User: The target is a phage protein from Eubacteriales. Its largely helical surface mixes acidic, basic and greasy side chains, so how can an antibody Fv cover the nonpolar patches without stranding the charges?

Target: MEIMQVHQMITECWQLYKEYYSKELTDSEFEQVYQKASILAEKYENHSFATAMICAVVNELGEIGKRKRQREGGEDI

Starting Fv: VH: QVQLQESGPGLVKPSETLSLTCAVSGYNISIGLYWGWIRQPPGKGLEWIGSIYFSGKTYYNPSLKSRVTISVDTSKNQFSLKLSSVTAADTAVYYCAGGFEYWLLFRNWGQGTLVTVSS VL: QSVLTQPPSVSAAPGQKVTISCSGSSSNIGSYDVSWYQQLPGTAPKLLIYDNNRRPSGIPDRFSGSKSGTSATLGITGLQTGDEADYYCGTLDKSGAYVFGGGTKLEIK

Modelled complex:
């Protein structure tokens, strides 16, 4: 990938993260995230760097939701 | 809408290799994080065969691991199972299934395909 | 052999409640979140509970899950004849394997 394509891909990964960051994601919302992630991966022809970046974002979005549920529903201090 | 569909021969001879393919639609398998094969002998419970992680790391059921290969073909949006040296004990319904690696579970299942090992 | 132990069967009348136990070890249920799968007769398994106690969209709230130590429990209230199925617990094991329970047949009388 050319450096400007890399910059665009990372920007799109940021936009995906930003769109879902503030939400506690349901299983249906994760399905939406994965569908958007799939479109993005196909845009970059499954380039290995693009798929790695996209997967990292999707995994972090899951982690955020788990932390929010634990803080709101748990016994933590 | 994510869908998984098993395909392959329904009859396999003893000592041969069982080969199945799972076609995935509605989802790009290159970012699918956790895919697996599960089988169910007639009238019996679920047996996990193996899984493949987004990293390409595979894990196999220890009772089968010398005979199992799971692989991904991203160009076809498919993943596959090969089970070598089959016997009648390998007769089962075979399911492909997948989900988000974050939860490490099988959220989406194929409908299953019966594979009979018989002479 | 299943790594996770479930009762082979449970039974109850319509409208009643049941629980289905799933017993494992520190290497699986003690370390990882538990899922439950429902298998209606002649169909593929379906995810019923994930993250120990959460329901996927479309699963009614009369299905519940819990986990304590190395054991997990599926609870079903307001039993309906359509709940007659096999139920499996599942989770990851520290070995990297995925493990299922032996399954529990729920009979509605």
């Amino acid at each position: 990938m050319e450096i400007m394509q890399v910059h665009q891909m990372i920007t799109e990964c940021w936009q995906l993260y930003k769109e879902y960051y503030s939400k506690e994601l349901t299983d249906s919302e994760f399905e939406q995230v994965y569908q958007k992630a799939s479109i993005l991966a196909e845009k970059y022809e499954n380039h290995s760097f693009a798929t790695a970046m996209i997967c990292a974002v999707v995994n972090e979005l899951g982690e955020i939701g788990k932390r929010k549920r634990q803080r709101e529903g748990g016994e933590d201090i | 809408q994510v869908q998984l569909q098993e395909s392959g021969p329904g009859l396999v001879k003893p000592s041969e290799t069982l080969s199945l393919t799972c076609a995935v639609s509605g989802y790009n398998i290159s970012i699918g994080l956790y895919w697996g094969w599960i089988r169910q002998p007639p009238g019996k419970g679920l047996e996990w065969i193996g899984s493949i992680y987004f990293s390409g790391k595979t894990y196999y059921n220890p009772s089968l691991k010398s005979r199992v290969t799971i692989s991904v073909d991203t160009s076809k949006n498919q993943f596959s199972l090969k089970l070598s040296s089959v016997t009648a004990a390998d007769t089962a319904v075979y399911y492909c299934a997948g989900g988000f690696e974050y939860w490490l579970l099988f959220r989406n299942w194929g409908q299953g395909t019966l594979v009979t090992v018989s002479s | 052999q299943s790594v996770l132990t479930q009762p082979p069967s449970v039974s109850a009348a319509p409208g009643q409640k049941v629980t289905i136990s799933c017993s494992g070890s520190s290497s699986n249920i003690g370390s990882y979140d538990v899922s439950w799968y429902q298998q209606l007769p002649g169909t593929a398994p379906k995810l019923l509970i994930y993250d120990n106690n959460r329901r996927p969209s479309g699963i009614p709230d009369r299905f519940s899950g819990s986990k304590s130590g190395t054991s997990a429990t599926l609870g079903i209230t307001g039993l309906q004849t359509g709940d007659e199925a096999d139920y499996y617990c599942g989770t990851l094991d520290k070995s990297g394997a995925y493990v299922f329970g032996g399954g529990t047949k729920l009979e509605i009388k």

Advisor: It needs both matching shape and well-placed polar partners. All structures and outcomes here are computed predictions, with nothing measured at the bench. Numbering is sequential along each chain; antibody positions are marked VH or VL, and unmarked residues are the target's.

User: The starting Fv has no reliable placement, so its contacts are unknown. What does VH Y27H/Y102H with VL Y50S do?

Advisor: Computed binding goes down, and the placement stays uncertain. No contacts can explain the loss, and the start remains the parent sequence.

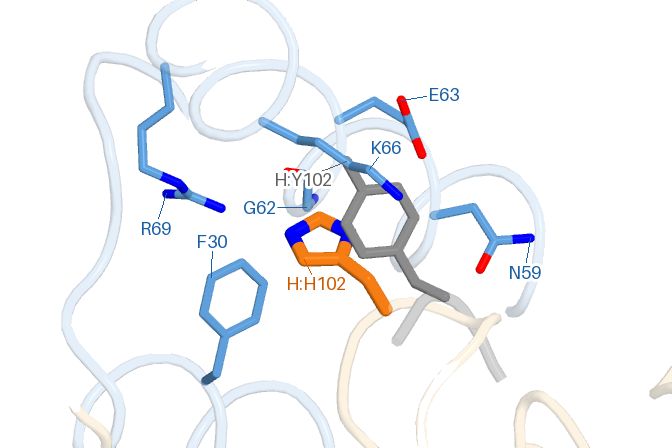
VH Y102H with target F30, N59, G62, E63, K66 and R69; close-ups show old side chains gray, new ones orange and target residues blue. Dashes in these pictures mark polar contacts in a single prediction; the description keeps to bonds found in a majority of the models.

User: What about VH G32N, at a CDR-H1 glycine with no known partner?

Advisor: The modelled interface improves, and this becomes the parent sequence. The Fv now docks convincingly. The asparagine lies against C55 and V58 and hydrogen-bonds to the C55 backbone, while its own backbone bonds to Y34. Replacing flexible glycine probably steadies the loop and gives it a foothold.

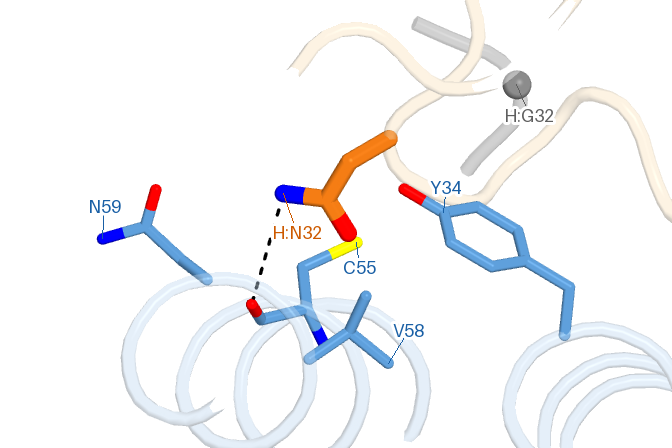
VH G32N with target Y34, C55, V58 and N59, the old binder overlaid on the new pose.

User: Next is VH N28L/L33F/W103Y. VH N28 hydrogen-bonds to S38 and N46, VH L33 touches Y34, and VH W103 meets D27 and F30.

Advisor: Computed binding goes down, so the parent sequence stands. The docking becomes unreliable again. Leucine cannot make asparagine's side-chain hydrogen bond, a plausible cost, though any of these substitutions could be responsible.

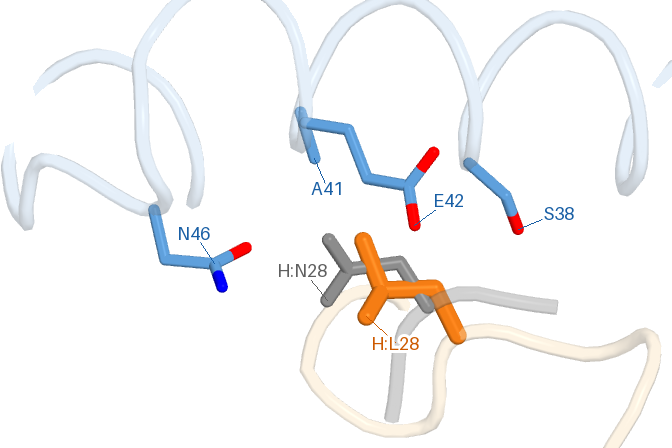
VH N28L with target S38, A41, E42 and N46.

User: And VH L33M/F54Y with VL N52T? VH L33 rests on Y34, VH F54 in CDR-H2 rests on C55, and VL N52 has no lasting contact.

Advisor: The modelled interface improves, and all are carried forward. The methionine and tyrosine keep the same partners, and the threonine stays free, so the contacts leave the gain unexplained.

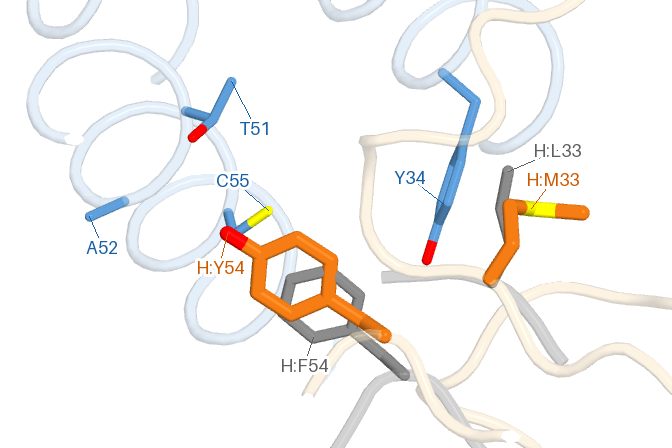
VH L33M/F54Y with target Y34, T51, A52 and C55.

User: VH Y102, in CDR-H3, lies along G62, E63 and K66. How does VH Y102N fare?

Advisor: Computed binding is about level, and the parent sequence stays. Asparagine only grazes K66, while VH R107 gains contact with E31. The ring seems dispensable here.

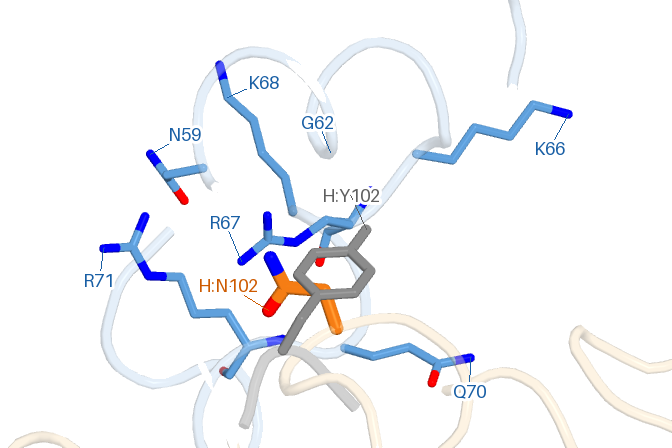
VH Y102N with target N59, G62 and K66.

User: Consider VH S30N/N32I/W103F. VH S30 brushes N46 and C55, VH N32 contacts Y34, C55, V58 and N59, and VH W103 touches F30.

Advisor: The modelled interface holds roughly steady, so none is adopted. The pose shifts. The new asparagine skims N46, T51 and C55. Isoleucine loses the side-chain hydrogen bonds but still meets Y34, C55 and N59, and phenylalanine touches F30 and G62. Gains and losses may cancel.

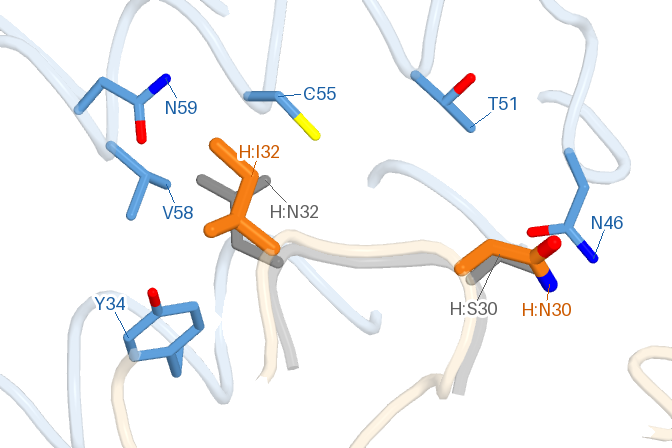
VH S30N/N32I with target Y34, N46, T51, C55, V58 and N59.

User: What of VH Y102Q/W103F with VL R54Y? VH Y102 covers G62, E63 and K66, and VH W103 meets F30. VL R54, in CDR-L2, pairs with E24 and bonds to the L25 backbone, but sits near R69.

Advisor: Computed binding goes up, giving a new parent sequence. Glutamine hydrogen-bonds to N59, and phenylalanine touches F30 and R69. Tyrosine lies against R69 and bonds to its backbone and to E72, while VL D33 gains a salt bridge with K66. Removing a positive charge beside R69 plausibly helps, though no substitution is isolated.

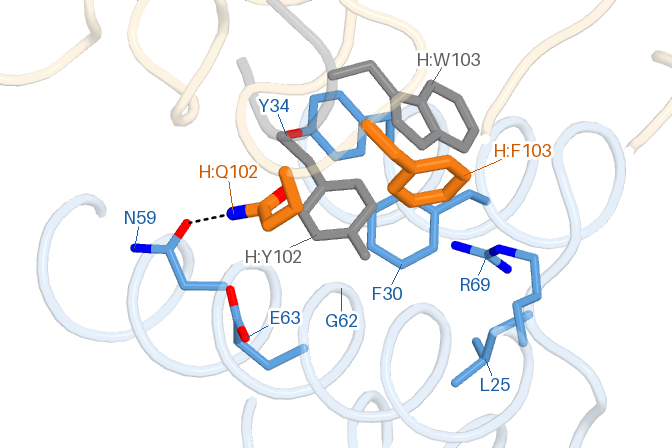
VH Y102Q/W103F with target F30, N59, G62, E63 and R69.

User: In VH S30Q/S55D/K57R, only VH S30 starts with any steady contact, lightly touching N46, T51 and C55. What happens?

Advisor: The modelled interface improves, and the set is kept. Glutamine settles against N46, perhaps through its longer reach, while the other new residues stay off the target. VH I31 trades A37 for T51, and VH Q102 bonds to the N59 backbone, so the benefit may be partly indirect.

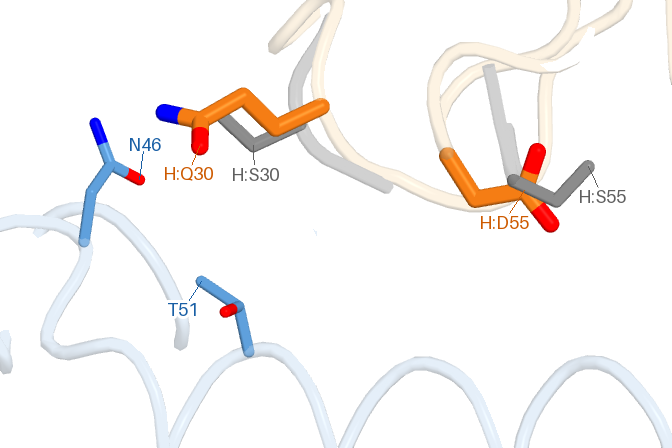
VH S30Q/S55D with target N46 and T51.

User: Now VH Y27F/E101G/F103Y. VH Y27 leans on Y34, VH E101 grazes N59, and VH F103 touches F30 and R69.

Advisor: Here computed binding goes down, and the parent sequence is retained. Phenylalanine meets E31, Y34 and Q35, and the glycine backbone bonds to Y34. Tyrosine leaves F30 and R69 to bond with N59 and E63. VH I31 loses T51 and C55, and VH Q102 loses its N59 backbone bond. The new bonds apparently fail to repay those losses.

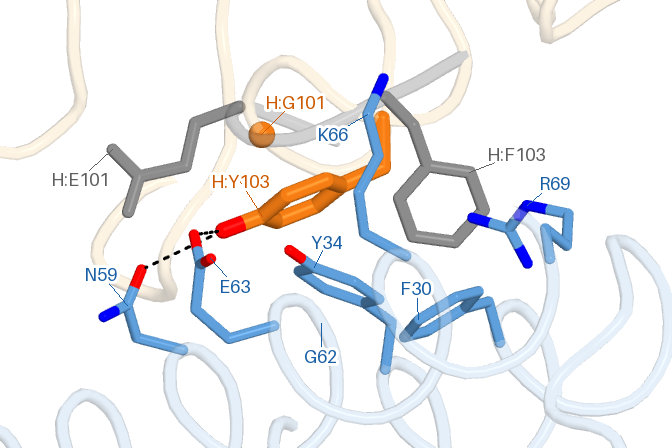
VH E101G/F103Y with target F30, Y34, N59, G62, E63 and R69.

User: How about VH Y27F/L104Y with VL D51N? VH Y27 touches Y34, VH L104 touches D27, and VL D51 forms salt bridges with K66 and R69.

Advisor: The modelled interface deteriorates, so these are dropped. Phenylalanine meets Y34 and S38, and tyrosine abandons D27, just brushing K66. Neutral asparagine still touches R69 but cannot form salt bridges. That is a likely cost, although VL D33 picks up R69 and the VH substitutions may also matter.

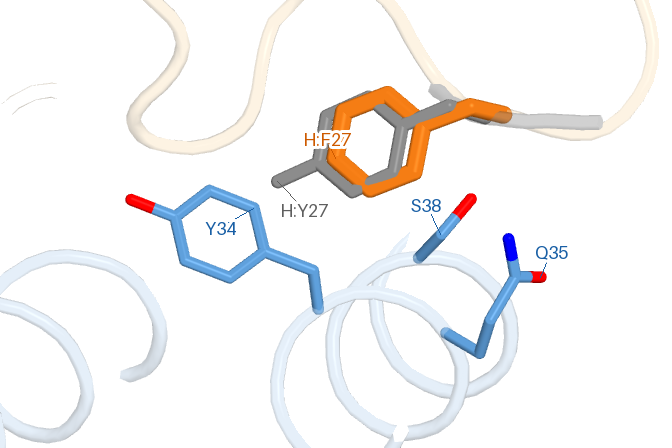
VH Y27F with target Y34, Q35 and S38.

User: Take VH N32P with VL Y32H/Y54R. VH N32 bonds to the C55 backbone and touches V58, VL Y32 is free, and VL Y54 engages R69 and E72.

Advisor: Computed binding goes down, leaving the parent sequence in place. Proline contacts Y34, C55, V58 and N59 but cannot donate a hydrogen bond, and histidine finds no partner. Arginine regains E24 but again sits near R69. Like-charge repulsion may contribute, as may VH I31 slipping off T51 and C55.

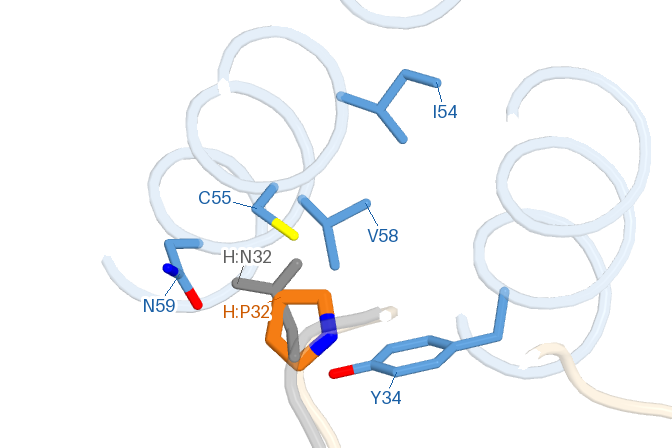
VH N32P with target Y34, I54, C55, V58 and N59.

User: VH L104 rests against D27. What does VH L104P do alone?

Advisor: The modelled interface deteriorates, and leucine stays. Proline makes no steady contact. VH I31 also loses T51, VH Q102 its N59 backbone bond, and VL Y54 its E72 bond. Proline's constrained backbone may reshape CDR-H3 and disturb neighboring loops.

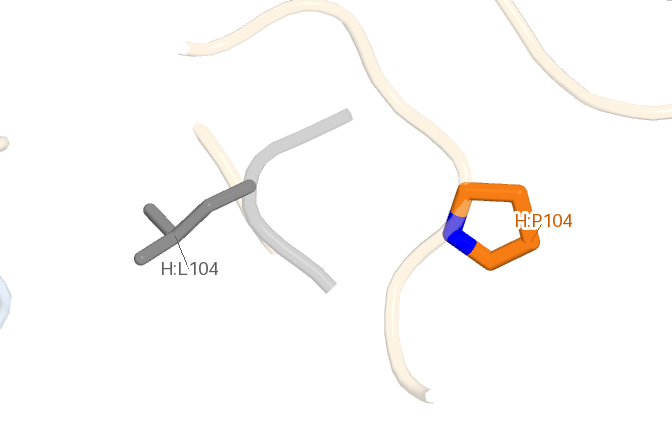
VH L104P, the old binder overlaid on the new pose, with no target residue close enough to draw.

User: And VH N32K/F100Y with VL R55G? VH N32 holds C55 and V58, VH F100 touches F30, E31 and Y34, and VL R55 skims D27.

Advisor: Computed binding goes down sharply, and the set is discarded. Tyrosine keeps the same partners, and glycine has none. Lysine touches Y34, C55 and V58 and bonds to N59, but loses the C55 backbone bond. VH I31 comes off Y34, I54 and C55. A long, charged side chain may crowd this nonpolar patch, though the blame cannot be separated.

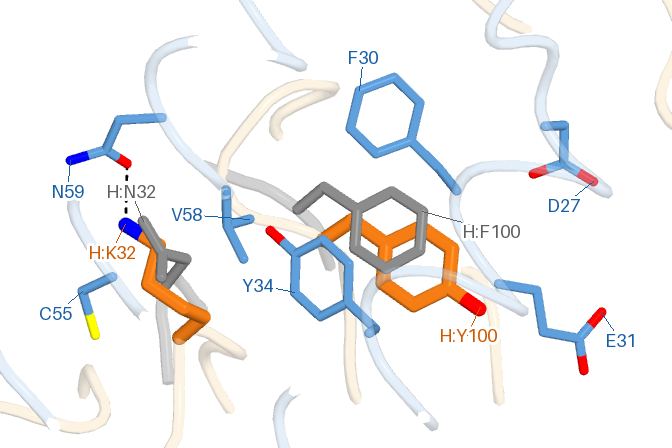
VH N32K/F100Y with target F30, E31, Y34, C55, V58 and N59.

User: What about VL T52N/P56L/A97N? VL P56 grazes D27, and the others have no steady partner.

Advisor: The modelled interface improves, and this becomes the parent sequence. Leucine sits more fully against D27, restored VL N52 brushes E75, and VL N97 stays free. VH N28 gains E42 and VH N32 bonds to N59, while VH I31 and VH F100 shed some contacts. Leucine's reach may help, but so may this wider adjustment.

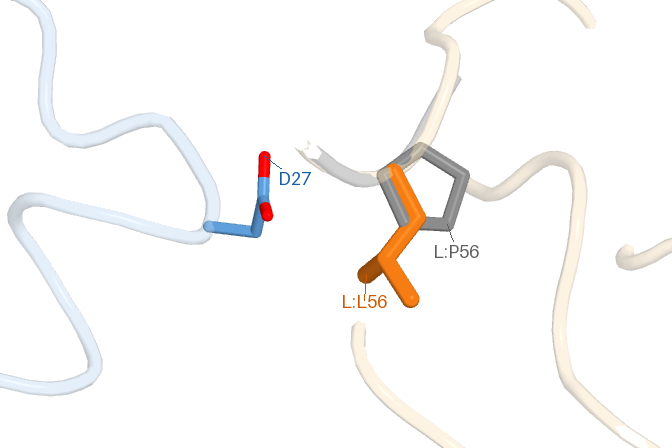
VL P56L with target D27.

User: VH Y54 lies on C55 and hydrogen-bonds to N59. How does VH Y54E fare?

Advisor: Computed binding goes down steeply, so tyrosine stays. Glutamate makes no steady contact, VH Y27 loses S38, VH N28 loses E42, and VH I31 loses A37. Phenylalanine and tyrosine both cover C55, suggesting that this spot suits a ring better than a carboxylate that prefers water.

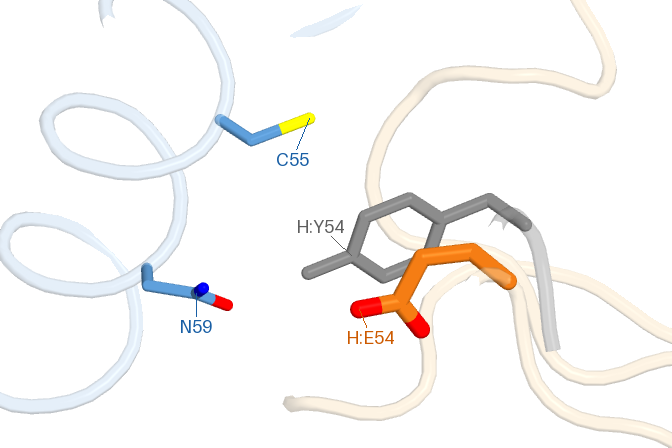
VH Y54E with target C55 and N59.

User: Which design comes out best overall?

Advisor: The one from the VL T52N/P56L/A97N round. It has a confidently modelled interface and far better predicted binding than the start. Its net substitutions are VH S30Q/G32N/L33M/F54Y/S55D/K57R/Y102Q/W103F and VL R54Y/P56L/A97N.

Final Fv: VH: QVQLQESGPGLVKPSETLSLTCAVSGYNIQINMYWGWIRQPPGKGLEWIGSIYYDGRTYYNPSLKSRVTISVDTSKNQFSLKLSSVTAADTAVYYCAGGFEQFLLFRNWGQGTLVTVSS VL: QSVLTQPPSVSAAPGQKVTISCSGSSSNIGSYDVSWYQQLPGTAPKLLIYDNNYRLSGIPDRFSGSKSGTSATLGITGLQTGDEADYYCGTLDKSGNYVFGGGTKLEIK

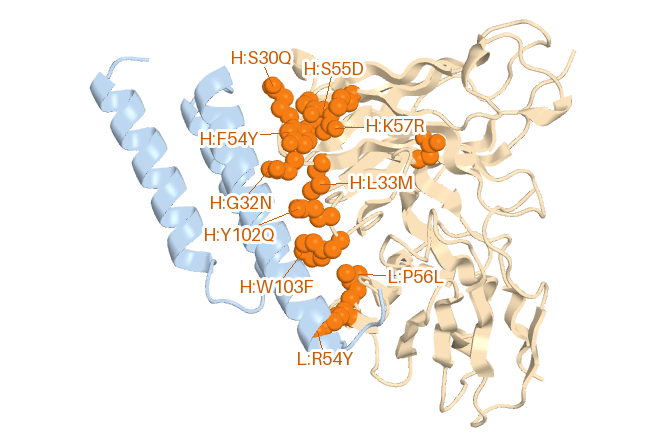
The whole final complex, target pale blue and binder pale orange, with side chains that differ from the start as orange spheres.

User: So what does this target want from a binder?

Advisor: The predictions favor nonpolar cover for the patch around F30, Y34, C55 and V58, supplied by VH I31 and M33 and the rings of VH Y27, Y54, F100 and F103. Amides suit its edges: VH N28 and Q30 at N46, VH N32 at the C55 backbone and N59, and VH Q102 at N59 and E63.

Further out, they favor acidic VL D33 and D51 facing the K66 and R69 patch, neutral aromatic VL Y54 beside R69, and basic VH R107 at E31. VH L104 and VL Y50, L56 and S57 surround D27.

The clearest things to avoid are glutamate at VH 54, proline at VH 104 and a return to glycine at VH 32, each compared in isolation. Lysine or proline at VH 32, tyrosine at VH 103, arginine at VL 54 and loss of the VL D51 charge also look unfavorable, but that evidence comes only from combined substitutions.